# Mutating a nanobody against a Rhizobium DUF6950 protein

The starting design is a nanobody modelled with all three CDR loops against a DUF6950 family protein from an unclassified Rhizobium. It sits across a patch of strands and neighbouring helices, with hydrophobic packing from CDR1 and CDR2 and mostly polar contacts from CDR3.

Target sequence: MILEEFLEAHHRFRFGGIGGNDCMTFAAAWVKEATGVDVIAHLRGSYSDAVGADIVIQRHGGLIAITDNLLSAHGFQRTRKPCDGDVGIVRIPADLAFGGEAVKEIAAVRWGPLWCGLTPKGGVVRKRMEWVAAWRIAA

Starting binder sequence: QVQLAESGGGLVQPGGSLRLSCSASGGYFGAYNMGWYRQAPGKQRELVASIGNIFDSDTNYADSVKGRFTISRDNVEKRVYLEMNNLKPEDTAVYYCNAKLDEDNYWGQGTQVTVSS

Modelled complex:
């Protein structure tokens, strides 16, 4: 499946990624479509709300750490030059995604100069997001 | 850089129908929020209809066109459409295609729609 076809698919927000996706499982769903590998299979459905998601994230040392653990276990490596289809951790204004907080980190997928992520308020596509970590997915 | 080109305008009698098309060139079309605006002589440009990007394709319509106009998009062919039914003389205007993403804001050259007996 090509990246644009994945992005155009209907993506419903669901914590835990059953019957939908959250920001982590959205990025993992792309990795699965692109590579056949479901890096987050063992965590799907293990949480069902924001509190549960935070517990899982913090048990693994934060969003960058859990993402690195999930991806590196399957041979996906960090990159300093993200390109189409790569996964990254980006910072977004909270009012665009969650309300109330100044800045949030989410997992997202690179699409050219853009980052695409799924949030409780819907999909986010932005040109100028600060990214703090990235992993090469498909070449 | 996105370039937009409108087509499908013309002269039509009241109660008639037209379908406007907007073709886009440039990358990442699916990321743009798309819209149709119109400007009648002596008036300011106004929103007619908008449709969200690939993640949020919600539509919005000006009250004056609700139930008569339908916006849609085709991300594969990079096109946006405005189906206009039950046209009225007050719909007479130049119709502009618009693409917005972050600070990007692109406009087409416009297509004339004239509704007259």
């Amino acid at each position: 499946m090509i990246l644009e076809e994945f992005l155009e698919a209907h993506h419903r927000f669901r914590f835990g990624g059953i019957g939908g996706n959250d920001c982590m499982t959205f990025a993992a769903a792309w990795v699965k479509e692109a590579t056949g590998v479901d890096v987050i299979a063992h965590l799907r459905g293990s949480y069902s709300d924001a509190v549960g998601a935070d517990i899982v994230i913090q048990r693994h040392g934060g969003l960058i750490a859990i993402t690195d653990n999930l991806l590196s276990a399957h041979g996906f490596q960090r990159t300093r030059k993200p390109c189409d289809g790569d996964v990254g951790i980006v910072r977004i204004p909270a009012d665009l995604a969650f309300g109330g907080e100044a800045v949030k980190e989410i997992a997202a997928v690179r699409w050219g100069p853009l980052w695409c992520g799924l949030t409780p308020k819907g999909g986010v596509v932005r040109k100028r997001m600060e990214w703090v970590a990235a992993w090469r997915i498909a070449a | 850089q996105v370039q937009l080109a409108e087509s499908g305008g013309g002269l039509v009698q009241p109660g008639g129908s037209l379908r406007l098309s907007c073709s886009a060139s440039g990358g990442y079309f699916g990321a743009y929020n798309m819209g149709w605006y119109r400007q009648a002589p002596g008036k300011q440009r106004e929103l007619v209809a908008s449709i969200g990007n690939i993640f949020d394709s919600d539509t919005n319509y000006a009250d004056s066109v609700k139930g008569r106009f339908t916006i849609s998009r085709d991300n594969v062919e990079k096109r946006v459409y405005l189906e206009m039914n039950n046209l009225k003389p007050e719909d007479t205007a130049v119709y502009y295609c618009n693409a917005k993403l972050d600070e990007d804001n692109y406009w087409g050259q416009g297509t004339q729609v004239t509704v007259s007996s």

Every structure and outcome here is a prediction, and none rests on a binding measurement. Numbering is sequential along each chain and follows no antibody scheme.

In the binder's CDR1, Y28 lies against target W111, G112, P113 and L114, while A31 meets target W111 and V125. In CDR2, I54 rests on the target's helical L7 and E8, and F55 sits among target L7, H11, F26, C116, G123, V124 and V125. Framework N75 hydrogen-bonds to target E8. In CDR3, L101 touches target L114, D102 engages target R126 and the K127 backbone, and E103 and D104 form salt bridges with target R128 and K127, respectively.

Each trial mutates the best binder so far, called the parent, and is compared with it.

1. What does Y28R do in CDR1? It ranks worse, and the parent is kept. Tyrosine covers target W111 through L114, where a loop joins strand residues, whereas the arginine variant has no dependable pose. A flat ring probably suits this tryptophan and proline surface better than a flexible, charged chain.

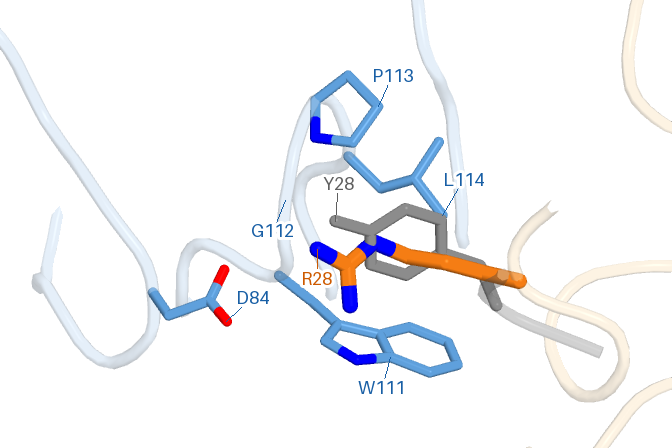
Y28R beside target W111, G112, P113 and L114, with the old side chain gray, the new one orange and target residues blue. Only one of the repeated predictions is pictured each time, with dashes for its possible hydrogen bonds; a bond that most other predictions lack is treated as absent in the text.

2. How does I54Y fare in CDR2? This mutation ranks worse, so I54 stays. Isoleucine leans on the target helix at L7 and E8. The tyrosine variant cannot be placed reliably, which leaves the cause open, although a long aromatic side chain may be too bulky beside that helix.

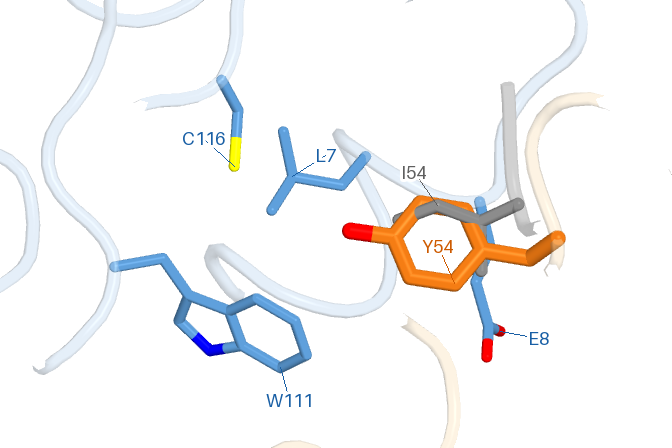
I54Y with target L7, E8, W111 and C116.

3. What happens when Y28T, F55H and E103Q change all three loops together? The variant ranks far worse and is dropped. It removes the ring lying on target W111 through L114, puts a more polar ring where phenylalanine met target L7, F26 and V125, and neutralizes the partner of target R128. Any of these could matter, but the pose is uncertain and the trial does not separate them.

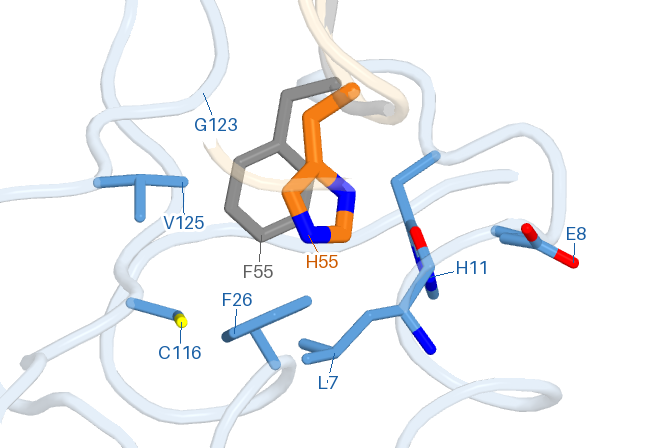
F55H laid onto the parent's pose, among target L7, H11, F26, C116 and V125.

4. How does D102Q in CDR3 compare with the parent? It ranks far better and becomes the new parent. Glutamine keeps aspartate's packing against target R126 and its hydrogen bond to the K127 backbone, and now packs against K127 as well. Elsewhere, binder I54 gains target E4, and binder F55 gains target G117 and L118. The longer, neutral side chain may fit along this strand more comfortably and let CDR2 settle too.

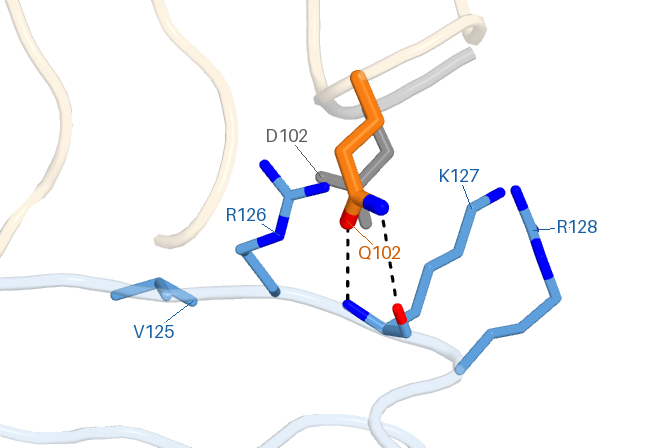
D102Q alongside target V125, R126, K127 and R128.

5. What comes of adding a hydroxyl in CDR2 with F55Y? The ranking is about the same, and F55 is retained. Tyrosine hydrogen-bonds to the backbone of target L7 and still meets G123 through V125, but gives up phenylalanine's packing on target residues including H11, F26 and C116. Binder A31 gains target V125, while binder I54 loses target E4 and binder N75 loses its bond to target E8. The gains and losses appear to cancel.

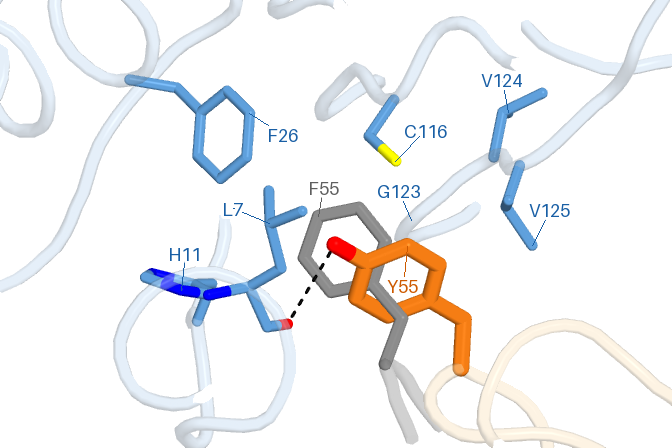
F55Y among target L7, H11, F26, C116 and G123 through V125.

6. Where does L101F in CDR3 leave the design? It ranks worse, so the parent stands. Leucine only grazes target L114 and V125, whereas phenylalanine presses on both and on R126 and K127. Binder E103 also gains a salt bridge to target K127, though binder F55 loses target L118. These mostly richer contacts do not explain the result, a reminder that touching more of the target need not improve a design.

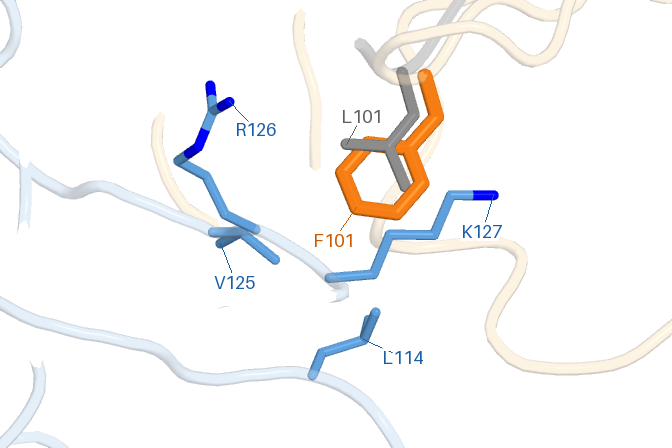
L101F next to target L114, V125, R126 and K127.

7. What is the combined effect of Y28L, F55N and Q102Y? Together they rank far worse, and none is carried forward. In the parent, these positions contact the target's W111 to L114 stretch, the pocket around F26 and C116, and the strand at R126 and K127, respectively. No trustworthy pose emerges for the variant. A small, polar asparagine seems a poor match for a largely nonpolar pocket, but its share of the loss is unknown.

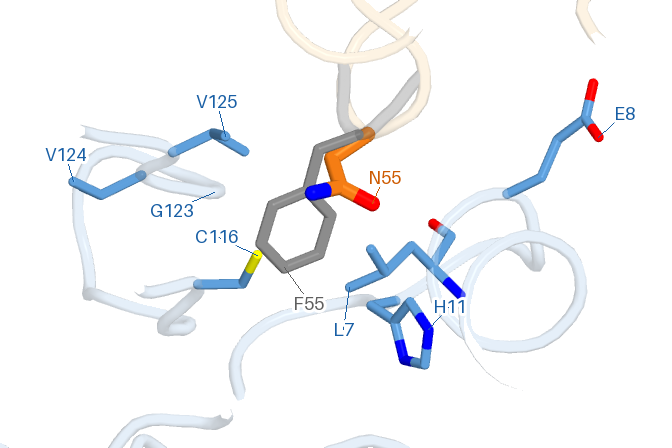
F55N overlaid on the parent's pose, near target L7, H11, C116 and V125.

8. Does shortening a CDR2 side chain with I54V matter? The variant ranks about level with the parent, which is kept. Isoleucine contacts target E4, E8 and W111 in this parent, while valine contacts target L7 and E8. Binder F55 also loses target G117 and L118. Taken with I54Y, this suggests that the position accepts a compact, branched hydrophobic residue without depending on one exact set of contacts.

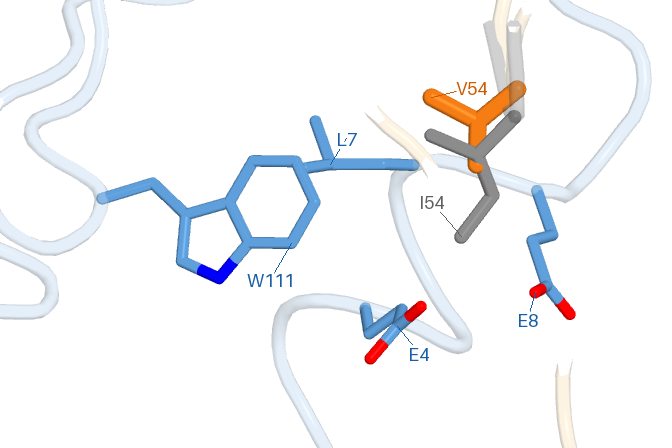
I54V with target E4, L7, E8 and W111.

9. How do G30N, N53I and D104Q fare as a set? They rank far worse, leaving the parent unchanged. Binder G30 and N53 only brush target W111 and V125, respectively, and binder D104 pairs with target K127. The variant's placement is too uncertain to read new contacts. Lost glycine flexibility, crowding at position 53 and the missing charge are all possible causes that this trial cannot tell apart.

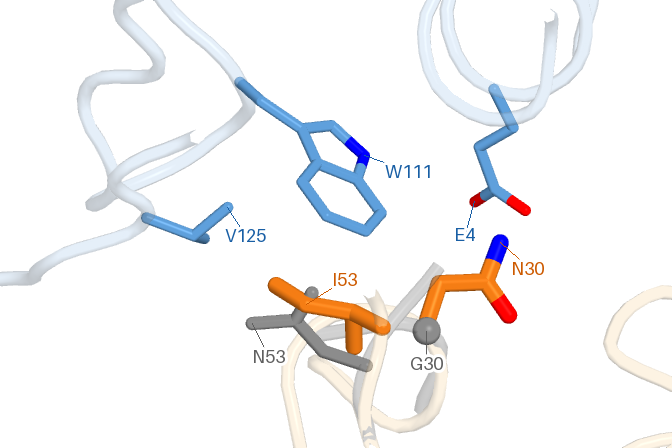
G30N and N53I laid onto the parent's pose, with target E4, W111 and V125.

10. What follows from trimming CDR3 with L101A? The design ranks far worse, and L101 stays. Leucine makes only glancing contact with target L114 and V125, yet the alanine variant has no reliable pose. Such light contact hardly accounts for so large a loss. Since phenylalanine also ranks worse, leucine may have the size and shape needed to support the loop.

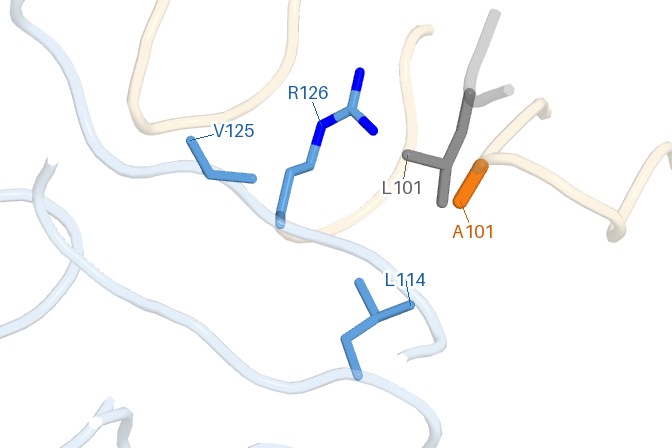
L101A near target L114, V125 and R126.

11. What does Q102Y do on its own? It ranks far worse and is set aside. Glutamine packs against target R126 and K127 and bonds to the K127 backbone, while tyrosine merely skims V125 through K127 without that bond. Binder L101 gains target L114, but binder Y28, I54 and F55 lose target L114, E4 and H11, respectively. The ring seems to disturb the wider interface, and this mutation alone could have been enough to sink trial 7.

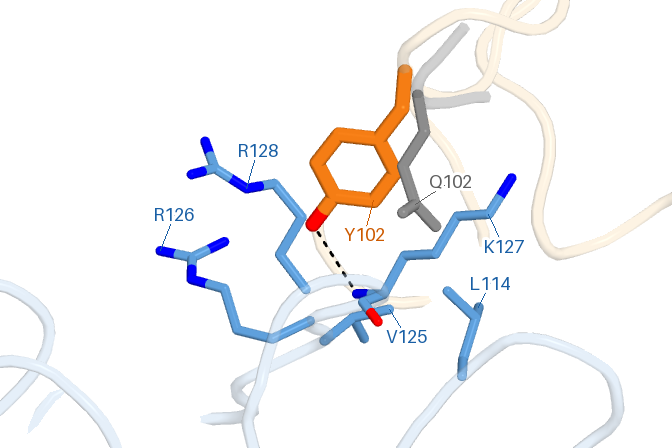
Q102Y with the parent laid onto the new pose, beside target L114 and V125 through R128.

12. How does Q102V compare at the same position? Valine ranks far worse than the parent's glutamine, which is retained. The variant cannot be positioned with confidence. Valine is short and has no side-chain hydrogen-bonding group, so it probably cannot reproduce the way glutamine reaches along target R126 and K127 and engages the backbone.

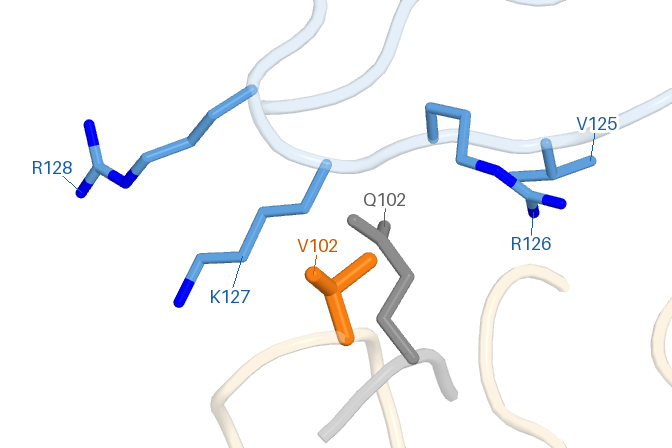
Q102V by target V125, R126, K127 and R128.

13. What happens when F55I replaces a CDR2 ring with a branched chain? The design ranks better, and I55 enters the parent. Isoleucine keeps target L7, C116, G123 and V125 but gives up H11, F26, G117, L118 and V124. Binder A31 also loses target W111. The contacts alone do not explain the gain, though a smaller aliphatic group may sit more easily between helix and strand than a rigid ring.

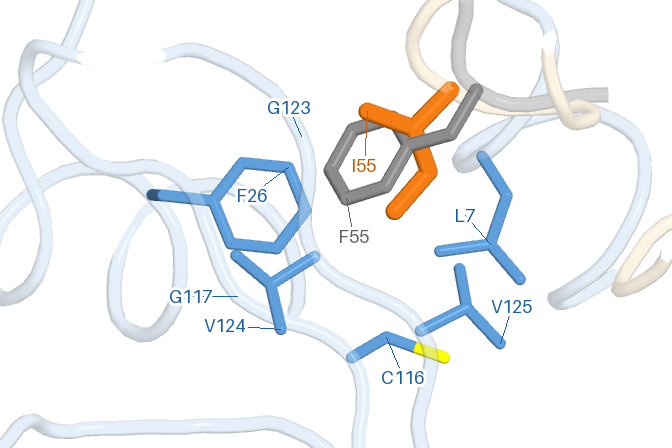
F55I among target L7, F26, C116, G123 and V125.

14. Does moving the branch point with I55L make a difference? The ranking is essentially unchanged, so the parent keeps I55. Leucine holds the same contacts with target L7, C116, G123 and V125 and adds F26. The pocket appears to accept either isomer, and reaching target F26 brings no evident advantage here.

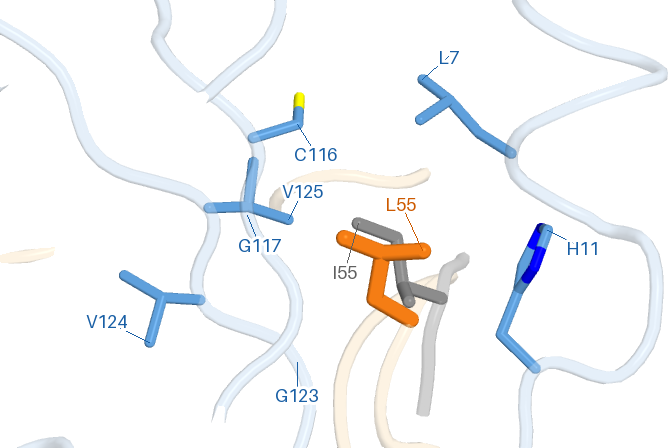
I55L with target L7, H11, C116, G123 and V125.

15. What do N53G, I55L and D56N do together in CDR2? The combination ranks better, and all three are carried forward. Binder N53 had rested on target V125; glycine makes no lasting contact, and binder I54 now reaches V125. Binder L55 keeps target C116 and V125, trades L7 for H11 and F26, and forms a backbone-to-backbone hydrogen bond with target G123. Where binder D56 only brushed target K121 through G123, N56 packs against G123 and bonds to its backbone. Binder N75 loses its hydrogen bond to target E8. Closer pairing with the target strand plausibly explains the gain. I55L alone made little difference, so the other mutations probably contribute, but neither is isolated.

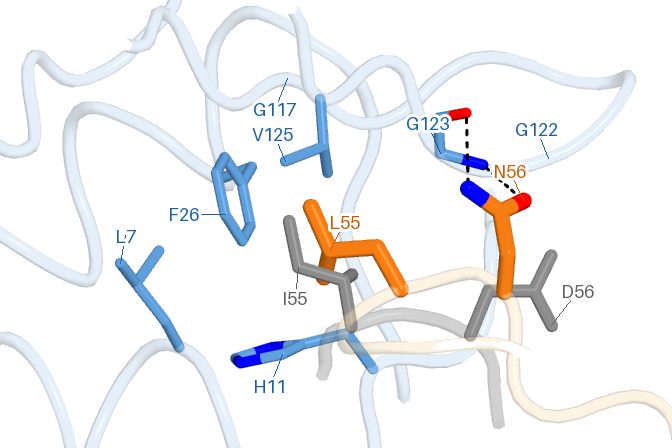
I55L and D56N near target H11, F26, G122, G123 and V125.

16. How does Y28H fare in CDR1? It ranks about the same, and Y28 remains. Histidine covers target W111, G112, P113 and L114 just as tyrosine does. Set beside the arginine result, this suggests that a flat aromatic ring is the useful feature and that the tyrosine hydroxyl is dispensable.

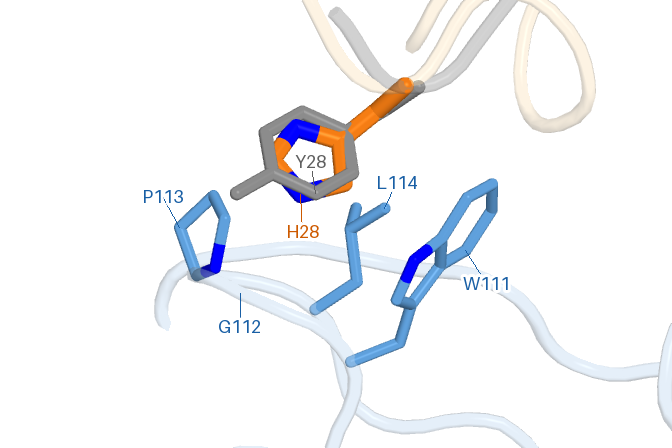
Y28H against target W111, G112, P113 and L114.

17. What does L55F do in the current CDR2? Restoring phenylalanine ranks worse, so L55 stays. The ring retains target H11, F26, C116 and V125 and adds packing on G123 and V124, but the backbone bond to G123 disappears. Binder N56 also loses both its bond and its packing there. Binder A31 and L101 gain target W111 and L114, respectively, evidently without making up the difference. The larger side chain may hold the loop away from the strand.

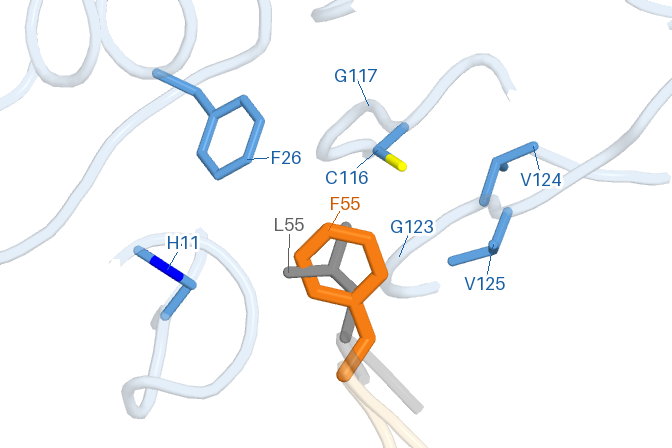
L55F among target H11, F26, C116 and G123 through V125.

18. What is the effect of Q102D in this parent? The return to aspartate ranks worse, and Q102 is kept. Like glutamine, aspartate packs against target R126 and K127 and bonds to the K127 backbone, and it even adds a salt bridge with R126. The contacts therefore do not explain the loss, although its direction agrees with trial 4. One possibility is that stripping water from the charged group costs more than the salt bridge returns.

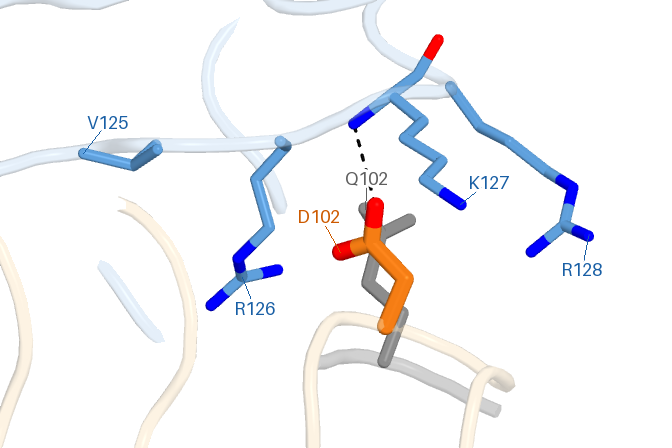
Q102D alongside target V125, R126, K127 and R128.

The best design overall comes from trial 15 and carries N53G, F55L, D56N and D102Q relative to the start. It ranks far better than the starting design, and its interface is predicted with confidence.

Final binder sequence: QVQLAESGGGLVQPGGSLRLSCSASGGYFGAYNMGWYRQAPGKQRELVASIGGILNSDTNYADSVKGRFTISRDNVEKRVYLEMNNLKPEDTAVYYCNAKLQEDNYWGQGTQVTVSS

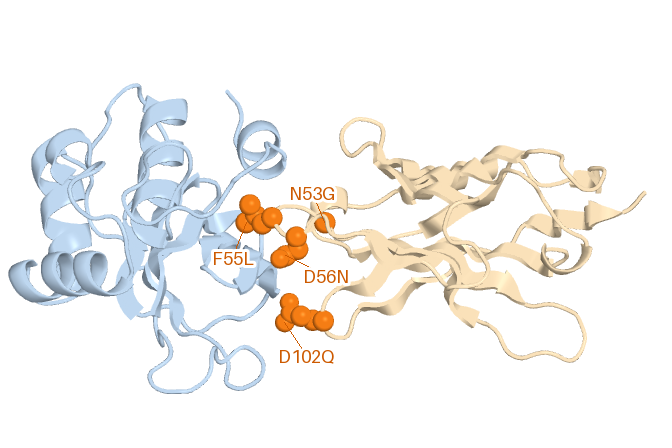
The whole final complex, with the target pale blue, the binder pale orange and the side chains that differ from the start shown as orange spheres.

Against this target, the predictions favor moderately sized hydrophobic side chains combined with hydrogen bonds to the target backbone at G123 and K127. The clearest preference is for glutamine at binder position 102, where aspartate, valine and tyrosine all rank worse. Next to it, L101 is favored over both alanine and phenylalanine despite its light contact. Binder E103 and D104 supply salt bridges to target R128 and K127, though neither was tested alone.

In CDR2, the predictions favor leucine or isoleucine over phenylalanine at position 55, facing target C116 and V125. The best arrangement puts L55 together with G53 and N56, with the loop bonded to target G123. Binder position 54 suits isoleucine or valine against the target helix, and position 28 suits tyrosine or histidine over target W111 through L114.

The predictions argue against arginine at binder position 28 and against large aromatic residues at 54, 101 and 102. Histidine and asparagine at 55 are suspect too, although they appeared only alongside other mutations. Extra contacts or an added salt bridge do not by themselves predict stronger binding here; side chains that fit while preserving the backbone hydrogen bonds are the better guide.